# A nanobody against an Omnitrophota endonuclease

A tyrosine stood midway along one strand of the target, an endonuclease from unclassified Candidatus Omnitrophota. The starting nanobody lay across that strand and the helices on either side. Every structure and binding effect described here was computed rather than measured.

Target sequence: MASWVVYIIEKRGHYYAGMTTDLPHRLRQHQVAVAKYAEAQPSRHAAAQRERQIKGWSRAKKERLWTAGGR

Starting nanobody: DVQLQASGGGSVQAGGSLRLSCVASQNISSFGSFGWYRQVPGSQRERVALIAYDYTQYAGSVEGRFTISRDNAKNSIYLQMNNLKPEDSAVYYCRAYGSGSYWGQGTQVTVSS

Co-folded model of the target and the binder:
Amino acid sequence: MASWVVYIIEKRGHYYAGMTTDLPHRLRQHQVAVAKYAEAQPSRHAAAQRERQIKGWSRAKKERLWTAGGR
Amino acid sequence: DVQLQASGGGSVQAGGSLRLSCVASQNISSFGSFGWYRQVPGSQRERVALIAYDYTQYAGSVEGRFTISRDNAKNSIYLQMNNLKPEDSAVYYCRAYGSGSYWGQGTQVTVSS
Repeated sequence: MASWVVYIIEKRGHYYAGMTTDLPHRLRQHQVAVAKYAEAQPSRHAAAQRERQIKGWSRAKKERLWTAGGR
Repeated sequence: DVQLQASGGGSVQAGGSLRLSCVASQNISSFGSFGWYRQVPGSQRERVALIAYDYTQYAGSVEGRFTISRDNAKNSIYLQMNNLKPEDSAVYYCRAYGSGSYWGQGTQVTVSS
């Protein structure tokens, strides 16, 4: 059973969302040490929907995932 | 809605250990990830640990000393804190991520030198 994870990384001040079944490997491909955020999803389809949703968010809304900001 | 109950805080001397627990009112398998945060007076909460399935990630200041884990059977998330330092003193909060974000009540950790 695949373990889908949706993640956000930062590169040069910009956030990028993606999805993978092997986050450590994907982070190495992106040449980043850590993700800003990661969450499990129950299927490839759910992960894809969540990734599209997150990509549509403002910078501030994305940041609420790993900061205490946002009410 | 979802309620998270954090516990396990207390006072300990530097070098000691504590284990924080966070019990959810709903099945924790329904959440995509969990985090532990801490806050000192006058600062914003900072994330110290994140878990999503088997993926774990830590703030640099606690890496190698703190371990986040989950136990689906007990509906609980844990933070094992070893080799505690005075700068780890804070109120600790757990946070669950699903369709929304939910916070537990804080539990105080005080580390004396």

Residues were numbered sequentially along each chain, without an antibody scheme. Each mutant was made from, and compared with, the best design so far, called the baseline.

## Around the target's tyrosine

The first mutant had tryptophan in place of the binder's Arg95, a CDR3 residue that hydrogen-bonded to the backbone of target Arg64 and Thr67. Basically, the change pushed predicted binding downward. Trp95 lay against target Tyr37 without those bonds, and binder Tyr97 lost its hold on that ring and on the target's Leu65 backbone. Arginine's long reach and several donors probably suited the exposed carbonyls better.

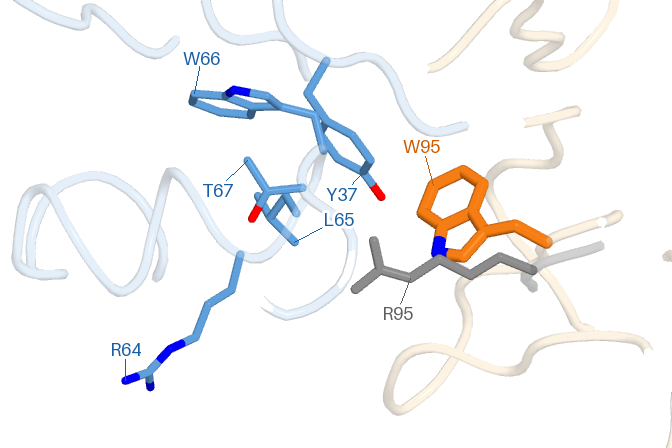
Tryptophan in place of binder Arg95 near target Tyr37, Arg64 and Thr67, with the old side chain gray, the new one orange and target residues blue. Each close-up shows one of several predicted models, with close polar atoms joined by dashes; the description keeps to bonds found in a majority of the models.

Next came tryptophan in place of binder Ser33 in CDR1, which hydrogen-bonded to target Tyr37 and the Ala38 backbone and rested on Glu39. Relative to the baseline, this greatly weakened the modelled association. No reliable arrangement of the complex emerged, suggesting too little room for an indole against the strand.

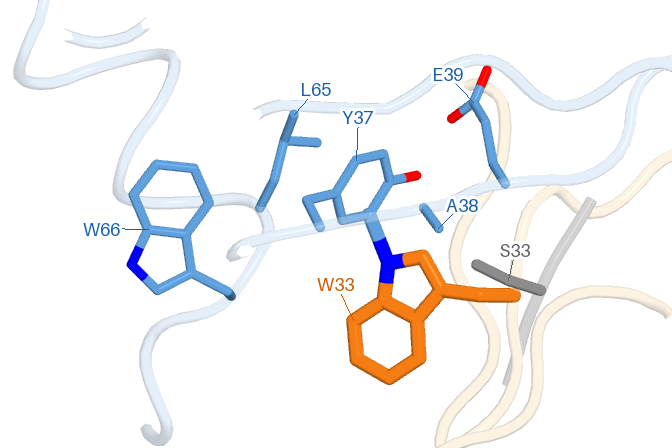
Tryptophan in place of binder Ser33, with target Tyr37, Ala38 and Glu39.

## CDR2 and the leucine patch

One mutant combined lysine in place of binder Tyr55 with leucine in place of Arg95. The tyrosine had covered target Leu23, Pro24, Leu27 and Ala38, while the arginine made the backbone bonds described above. On a quick pass, the pair seemed to hurt predicted binding badly. The nanobody's placement became uncertain, and this mutant could not apportion the blame.

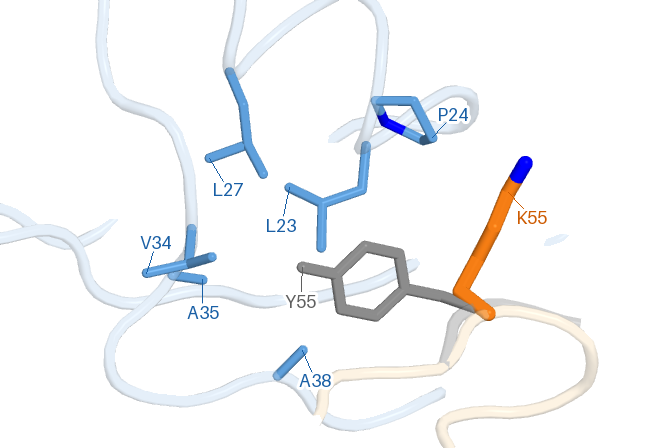
Lysine in place of binder Tyr55, laid onto the earlier pose beside target Leu23, Pro24, Leu27 and Ala38.

Lysine in place of Tyr55 was then tried alone, taking the ring off the same patch. In the model, this variant seemed to bind far less strongly than the baseline. Again no dependable pose appeared. The lysine was enough to do the damage, plausibly because a flexible, charged chain made a poor cover for nonpolar residues.

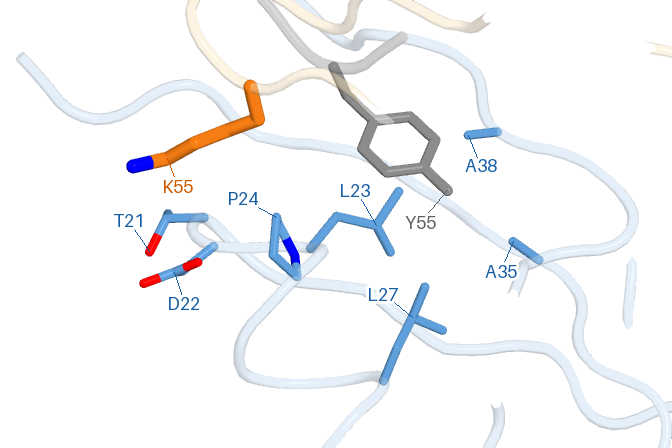
Lysine in place of binder Tyr55, with target Leu23, Pro24, Leu27 and Ala38.

Tryptophan in place of Tyr55 put a larger ring on that patch. Following this change, the binder was expected to hold the target more tightly, and it became the baseline. Trp55 kept target Leu23, Pro24 and Ala38 and exchanged Leu27 for Ala35. Binder Tyr53 gained target Val5, while binder Leu50 left Ala38. The broader aromatic face probably buried the nonpolar surface more effectively.

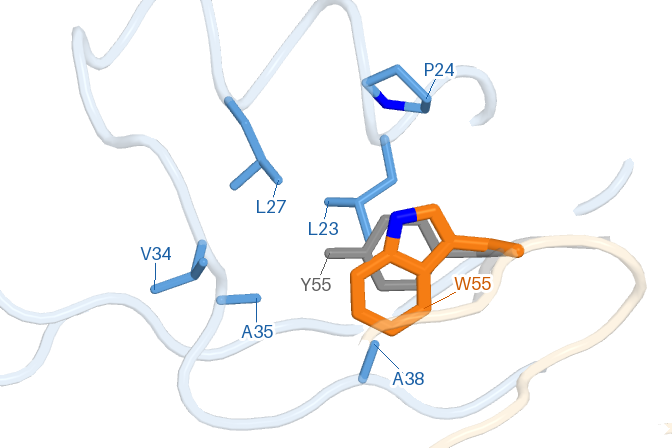
Tryptophan in place of binder Tyr55, with target Leu23, Pro24, Leu27, Ala35 and Ala38.

## CDR3 and CDR1 along the strand

Threonine in place of binder Tyr97 removed a ring that had touched target Tyr37 and Leu65 and hydrogen-bonded to the Leu65 backbone. The computed interface was likely better than the baseline's, and Thr97 joined Trp55 in the design. The threonine both touched and hydrogen-bonded to target Tyr37, while binder Ser33 traded its bond to that residue for packing. The backbone of binder Gly98 gained a bond to target Arg50, so a small polar side chain may have let the loop settle closer.

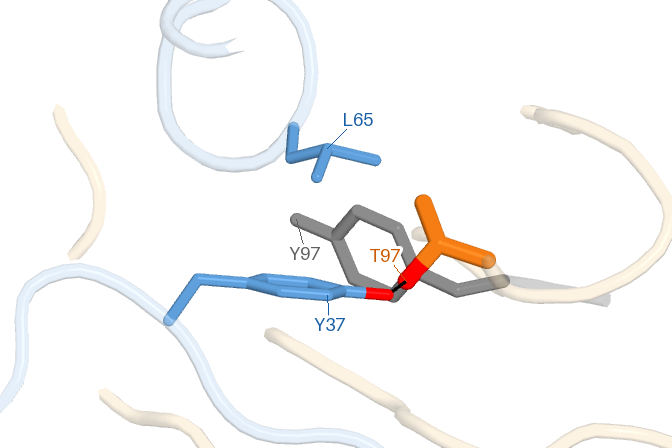
Threonine in place of binder Tyr97, with target Tyr37 and Leu65.

Asparagine in place of binder Ser33 enlarged a residue that now sat against target Tyr37 and Glu39 and bonded to the Ala38 backbone. In essence, it pushed predicted binding down. Asn33 kept the Ala38 bond and added one to target Tyr37, but it left Glu39, and binder Thr97 lost its own bond to the tyrosine. The amide apparently competed with its neighbour in a tight space.

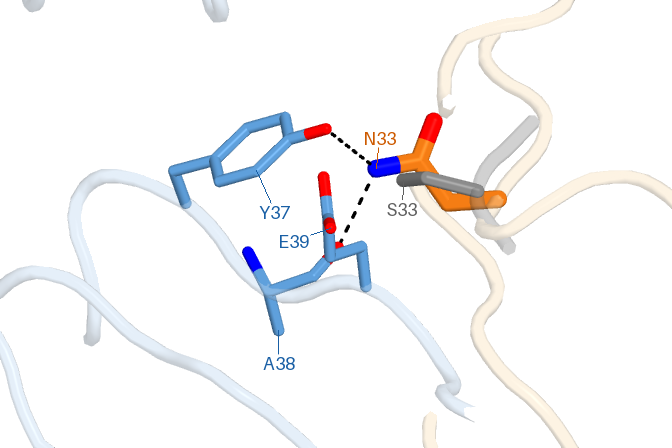
Asparagine in place of binder Ser33, with target Tyr37, Ala38 and Glu39.

Isoleucine in place of binder Thr97 kept the branched shape but removed the hydroxyl that bonded to target Tyr37. Against the baseline, the modelled association was much weaker. Ile97 touched target Tyr37 and Leu65, and binder Ser33 recovered its bond to the tyrosine, but the link from binder Gly98 to target Arg50 disappeared. As with Tyr97, extra bulk may have held the loop away from that arginine.

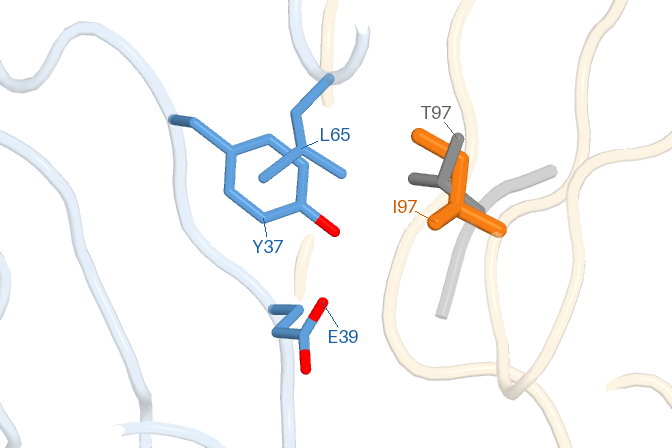
Isoleucine in place of binder Thr97, with target Tyr37, Glu39 and Leu65.

Aspartate in place of binder Gly98 added a negative charge where the backbone bonded to target Arg50. At a glance, it seemed to hurt predicted binding severely. No salt bridge formed: Asp98 only grazed target Glu39, and both the Arg50 bond and binder Thr97's hydrogen bond were lost. The loop may have needed glycine's flexibility, and the nearby glutamate was an unfavorable neighbour for another acid.

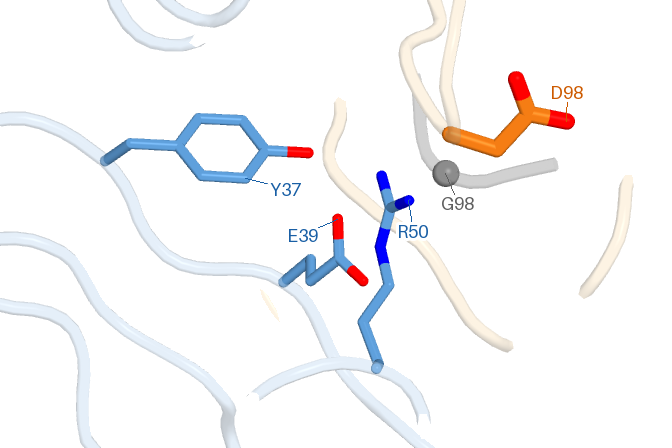
Aspartate in place of binder Gly98, with target Tyr37, Glu39 and Arg50.

Phenylalanine in place of binder Ser33 set a ring where the serine met target Tyr37, Ala38 and Glu39. This variant appeared, by prediction, to bind far more weakly than the baseline. It had no trustworthy pose. Together with tryptophan and asparagine, it pointed to a size limit at this position.

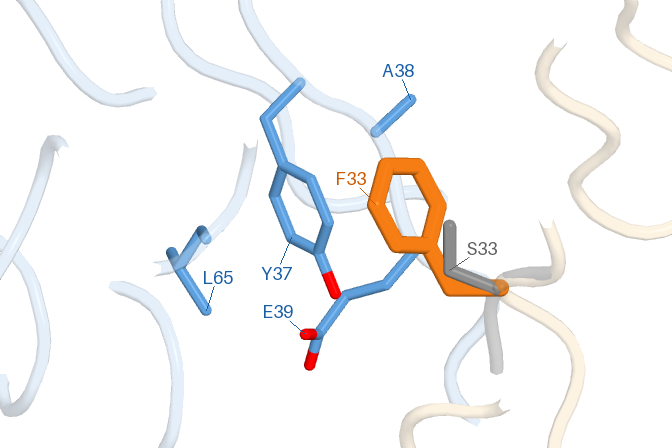
Phenylalanine in place of binder Ser33, laid onto the earlier pose beside target Tyr37, Ala38 and Glu39.

## The flanks of CDR2

Aspartate in place of binder Tyr53 came with serine in place of Arg95. The tyrosine had touched target Ser3, Val5 and Ala40 and bonded to the Gln41 backbone, and the arginine by now bonded to the backbone of Arg64, Leu65 and Thr67. With both changes, the binder was expected to hold much less tightly. It adopted a different pose, with Asp53 making no lasting contact and Ser95 just brushing target Ala40. Losing contacts at two separate sites may have unseated it, though neither change was tested alone.

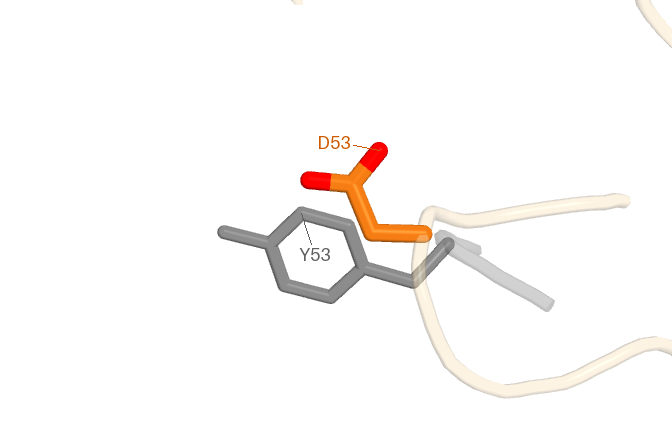
Aspartate in place of binder Tyr53, with the old binder laid onto the new pose and no target residue close enough to draw.

Phenylalanine in place of binder Gln57 replaced a residue that touched target Val34 and Ala35 and bonded to the Ala35 backbone. The computed interface was likely far worse than the baseline's. Phe57 lay on target Leu23, Ala35 and Ala38, and binder Phe31 picked up target Gln41. The ring could not supply the backbone bond and may have crowded binder Trp55, which used the same surface.

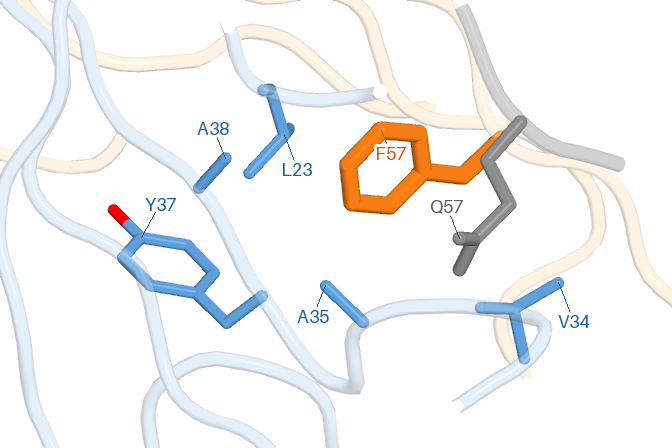
Phenylalanine in place of binder Gln57, with target Leu23, Val34, Ala35 and Ala38.

Phenylalanine in place of Gln57 was then paired with tyrosine in place of binder Trp55, altering both the Ala35 bond and the ring over target Leu23 and Pro24. Overall, the pair pushed predicted binding downward. Phe57 made the same contacts as before, while Tyr55 touched target Val5, Leu23 and Pro24 and bonded to the Leu23 backbone. The loss was milder than with Phe57 alone, perhaps because the smaller ring eased the crowding.

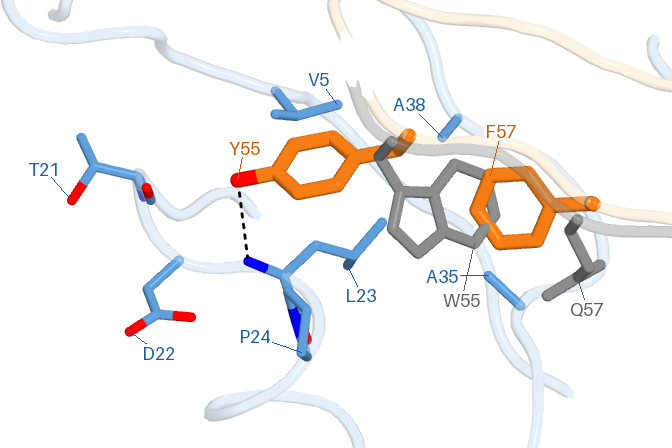
Tyrosine in place of binder Trp55 and phenylalanine in place of Gln57, with target Val5, Leu23, Pro24, Ala35 and Ala38.

Glycine in place of binder Tyr53 was combined with phenylalanine in place of Trp55. The old rings had covered target Ser3, Val5 and Ala40, and target Leu23, Pro24, Ala35 and Ala38, respectively. Relative to the baseline, the pair strengthened the modelled association, and both changes were carried forward. Phe55 regained target Leu27 in exchange for Ala35, while Gly53 scarcely reached Ala40. The binder's own framework Tyr37 gained a bond to the target's Trp66 backbone, although binder Thr97's hydrogen bond and Leu50's contact with target Tyr37 were lost. Phenylalanine plausibly suited the leucines, but the contacts did not clearly explain the gain, and neither change could be credited separately.

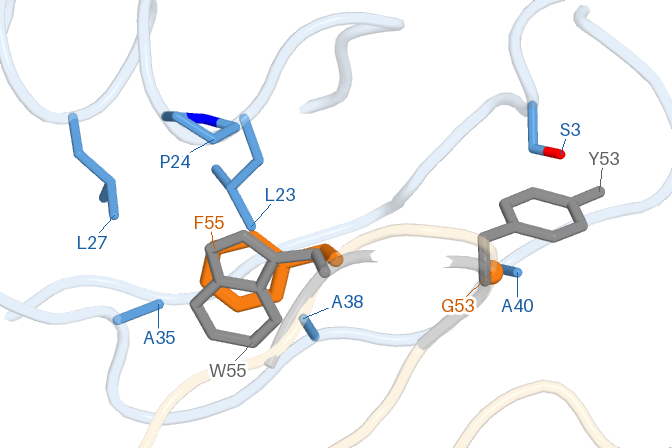
Glycine in place of binder Tyr53 and phenylalanine in place of Trp55, with target Ser3, Leu23, Pro24, Leu27, Ala38 and Ala40.

## Beside the target's Glu39 and Arg50

Aspartate in place of binder Gly32 came with arginine in place of Gly98. The glycines had bonded through their backbones to target Ala40 and Arg50, respectively. On a quick look, the pair seemed to hurt predicted binding. Asp32 kept its backbone bond but pressed against the like charge of target Glu39. Arg98 made only a glancing contact with Arg50, and binder Thr97 left target Tyr37. Either pairing of like charges could have contributed.

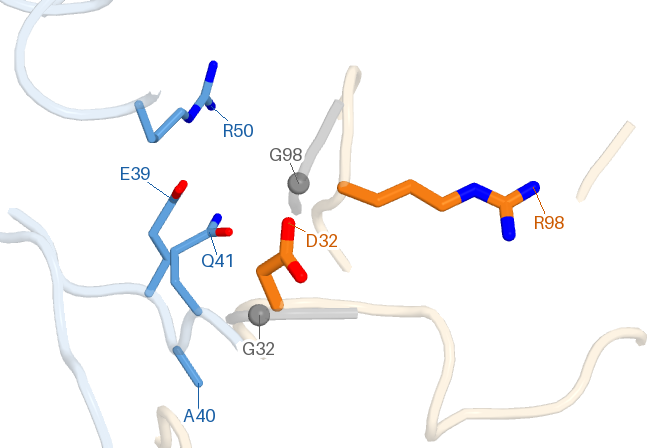
Aspartate in place of binder Gly32 and arginine in place of Gly98, with target Glu39, Ala40 and Arg50.

Proline in place of binder Gly98 stiffened the backbone that bonded to target Arg50. The variant seemed to bind less strongly than the baseline in the model. Pro98 only skimmed target Tyr37, Glu39 and Arg50, and the bond was gone. Charged and uncharged replacements had all lost it, suggesting that it depended on glycine's small size or conformational freedom.

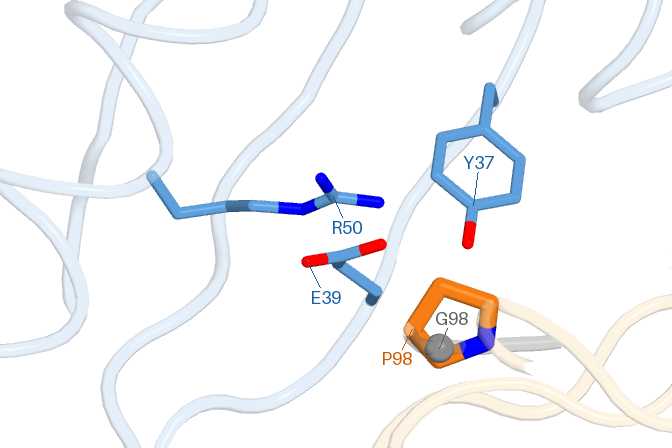
Proline in place of binder Gly98, with target Tyr37, Glu39 and Arg50.

## What the target wanted

The best design carried Gly53, Phe55 and Thr97. It was predicted to bind far better than the starting nanobody, with a confidently modelled interface.

Final nanobody: DVQLQASGGGSVQAGGSLRLSCVASQNISSFGSFGWYRQVPGSQRERVALIAGDFTQYAGSVEGRFTISRDNAKNSIYLQMNNLKPEDSAVYYCRATGSGSYWGQGTQVTVSS

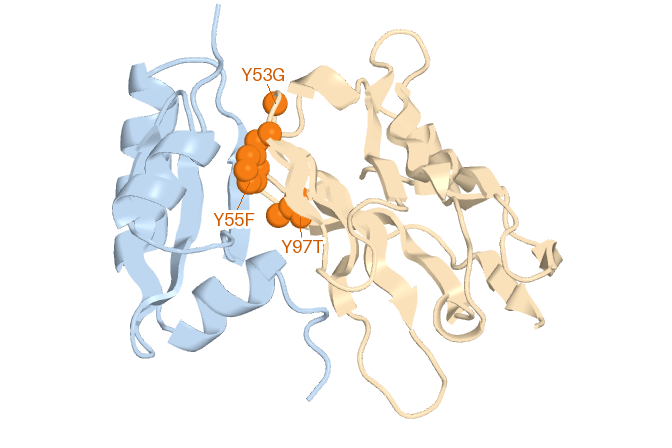
The whole final complex, with the target pale blue, the binder pale orange and side chains that differ from the start as orange spheres.

The predictions favored an aromatic ring at binder position 55, over target Leu23, Pro24, Leu27 and Ala38. Around target Tyr37 they favored small polar residues, serine at 33 and threonine at 97, with glycine at 98 to meet target Arg50. Binder Gln57 and Arg95 supplied polar side chains that reached the target's backbone, and Gly32 paired with the backbone of target Ala40. Position 53 could do without its ring, at least alongside Phe55. The binder's Tyr37, Arg45, Arg47, Ala52 and Trp103 also contacted the target but were never varied.

The predictions argued against bulk at binder positions 33 and 97, lysine at 55, rings that displaced the backbone bonds at 57 or 95, and replacing Gly98. More tentatively, they also disfavored acidic side chains beside target Glu39.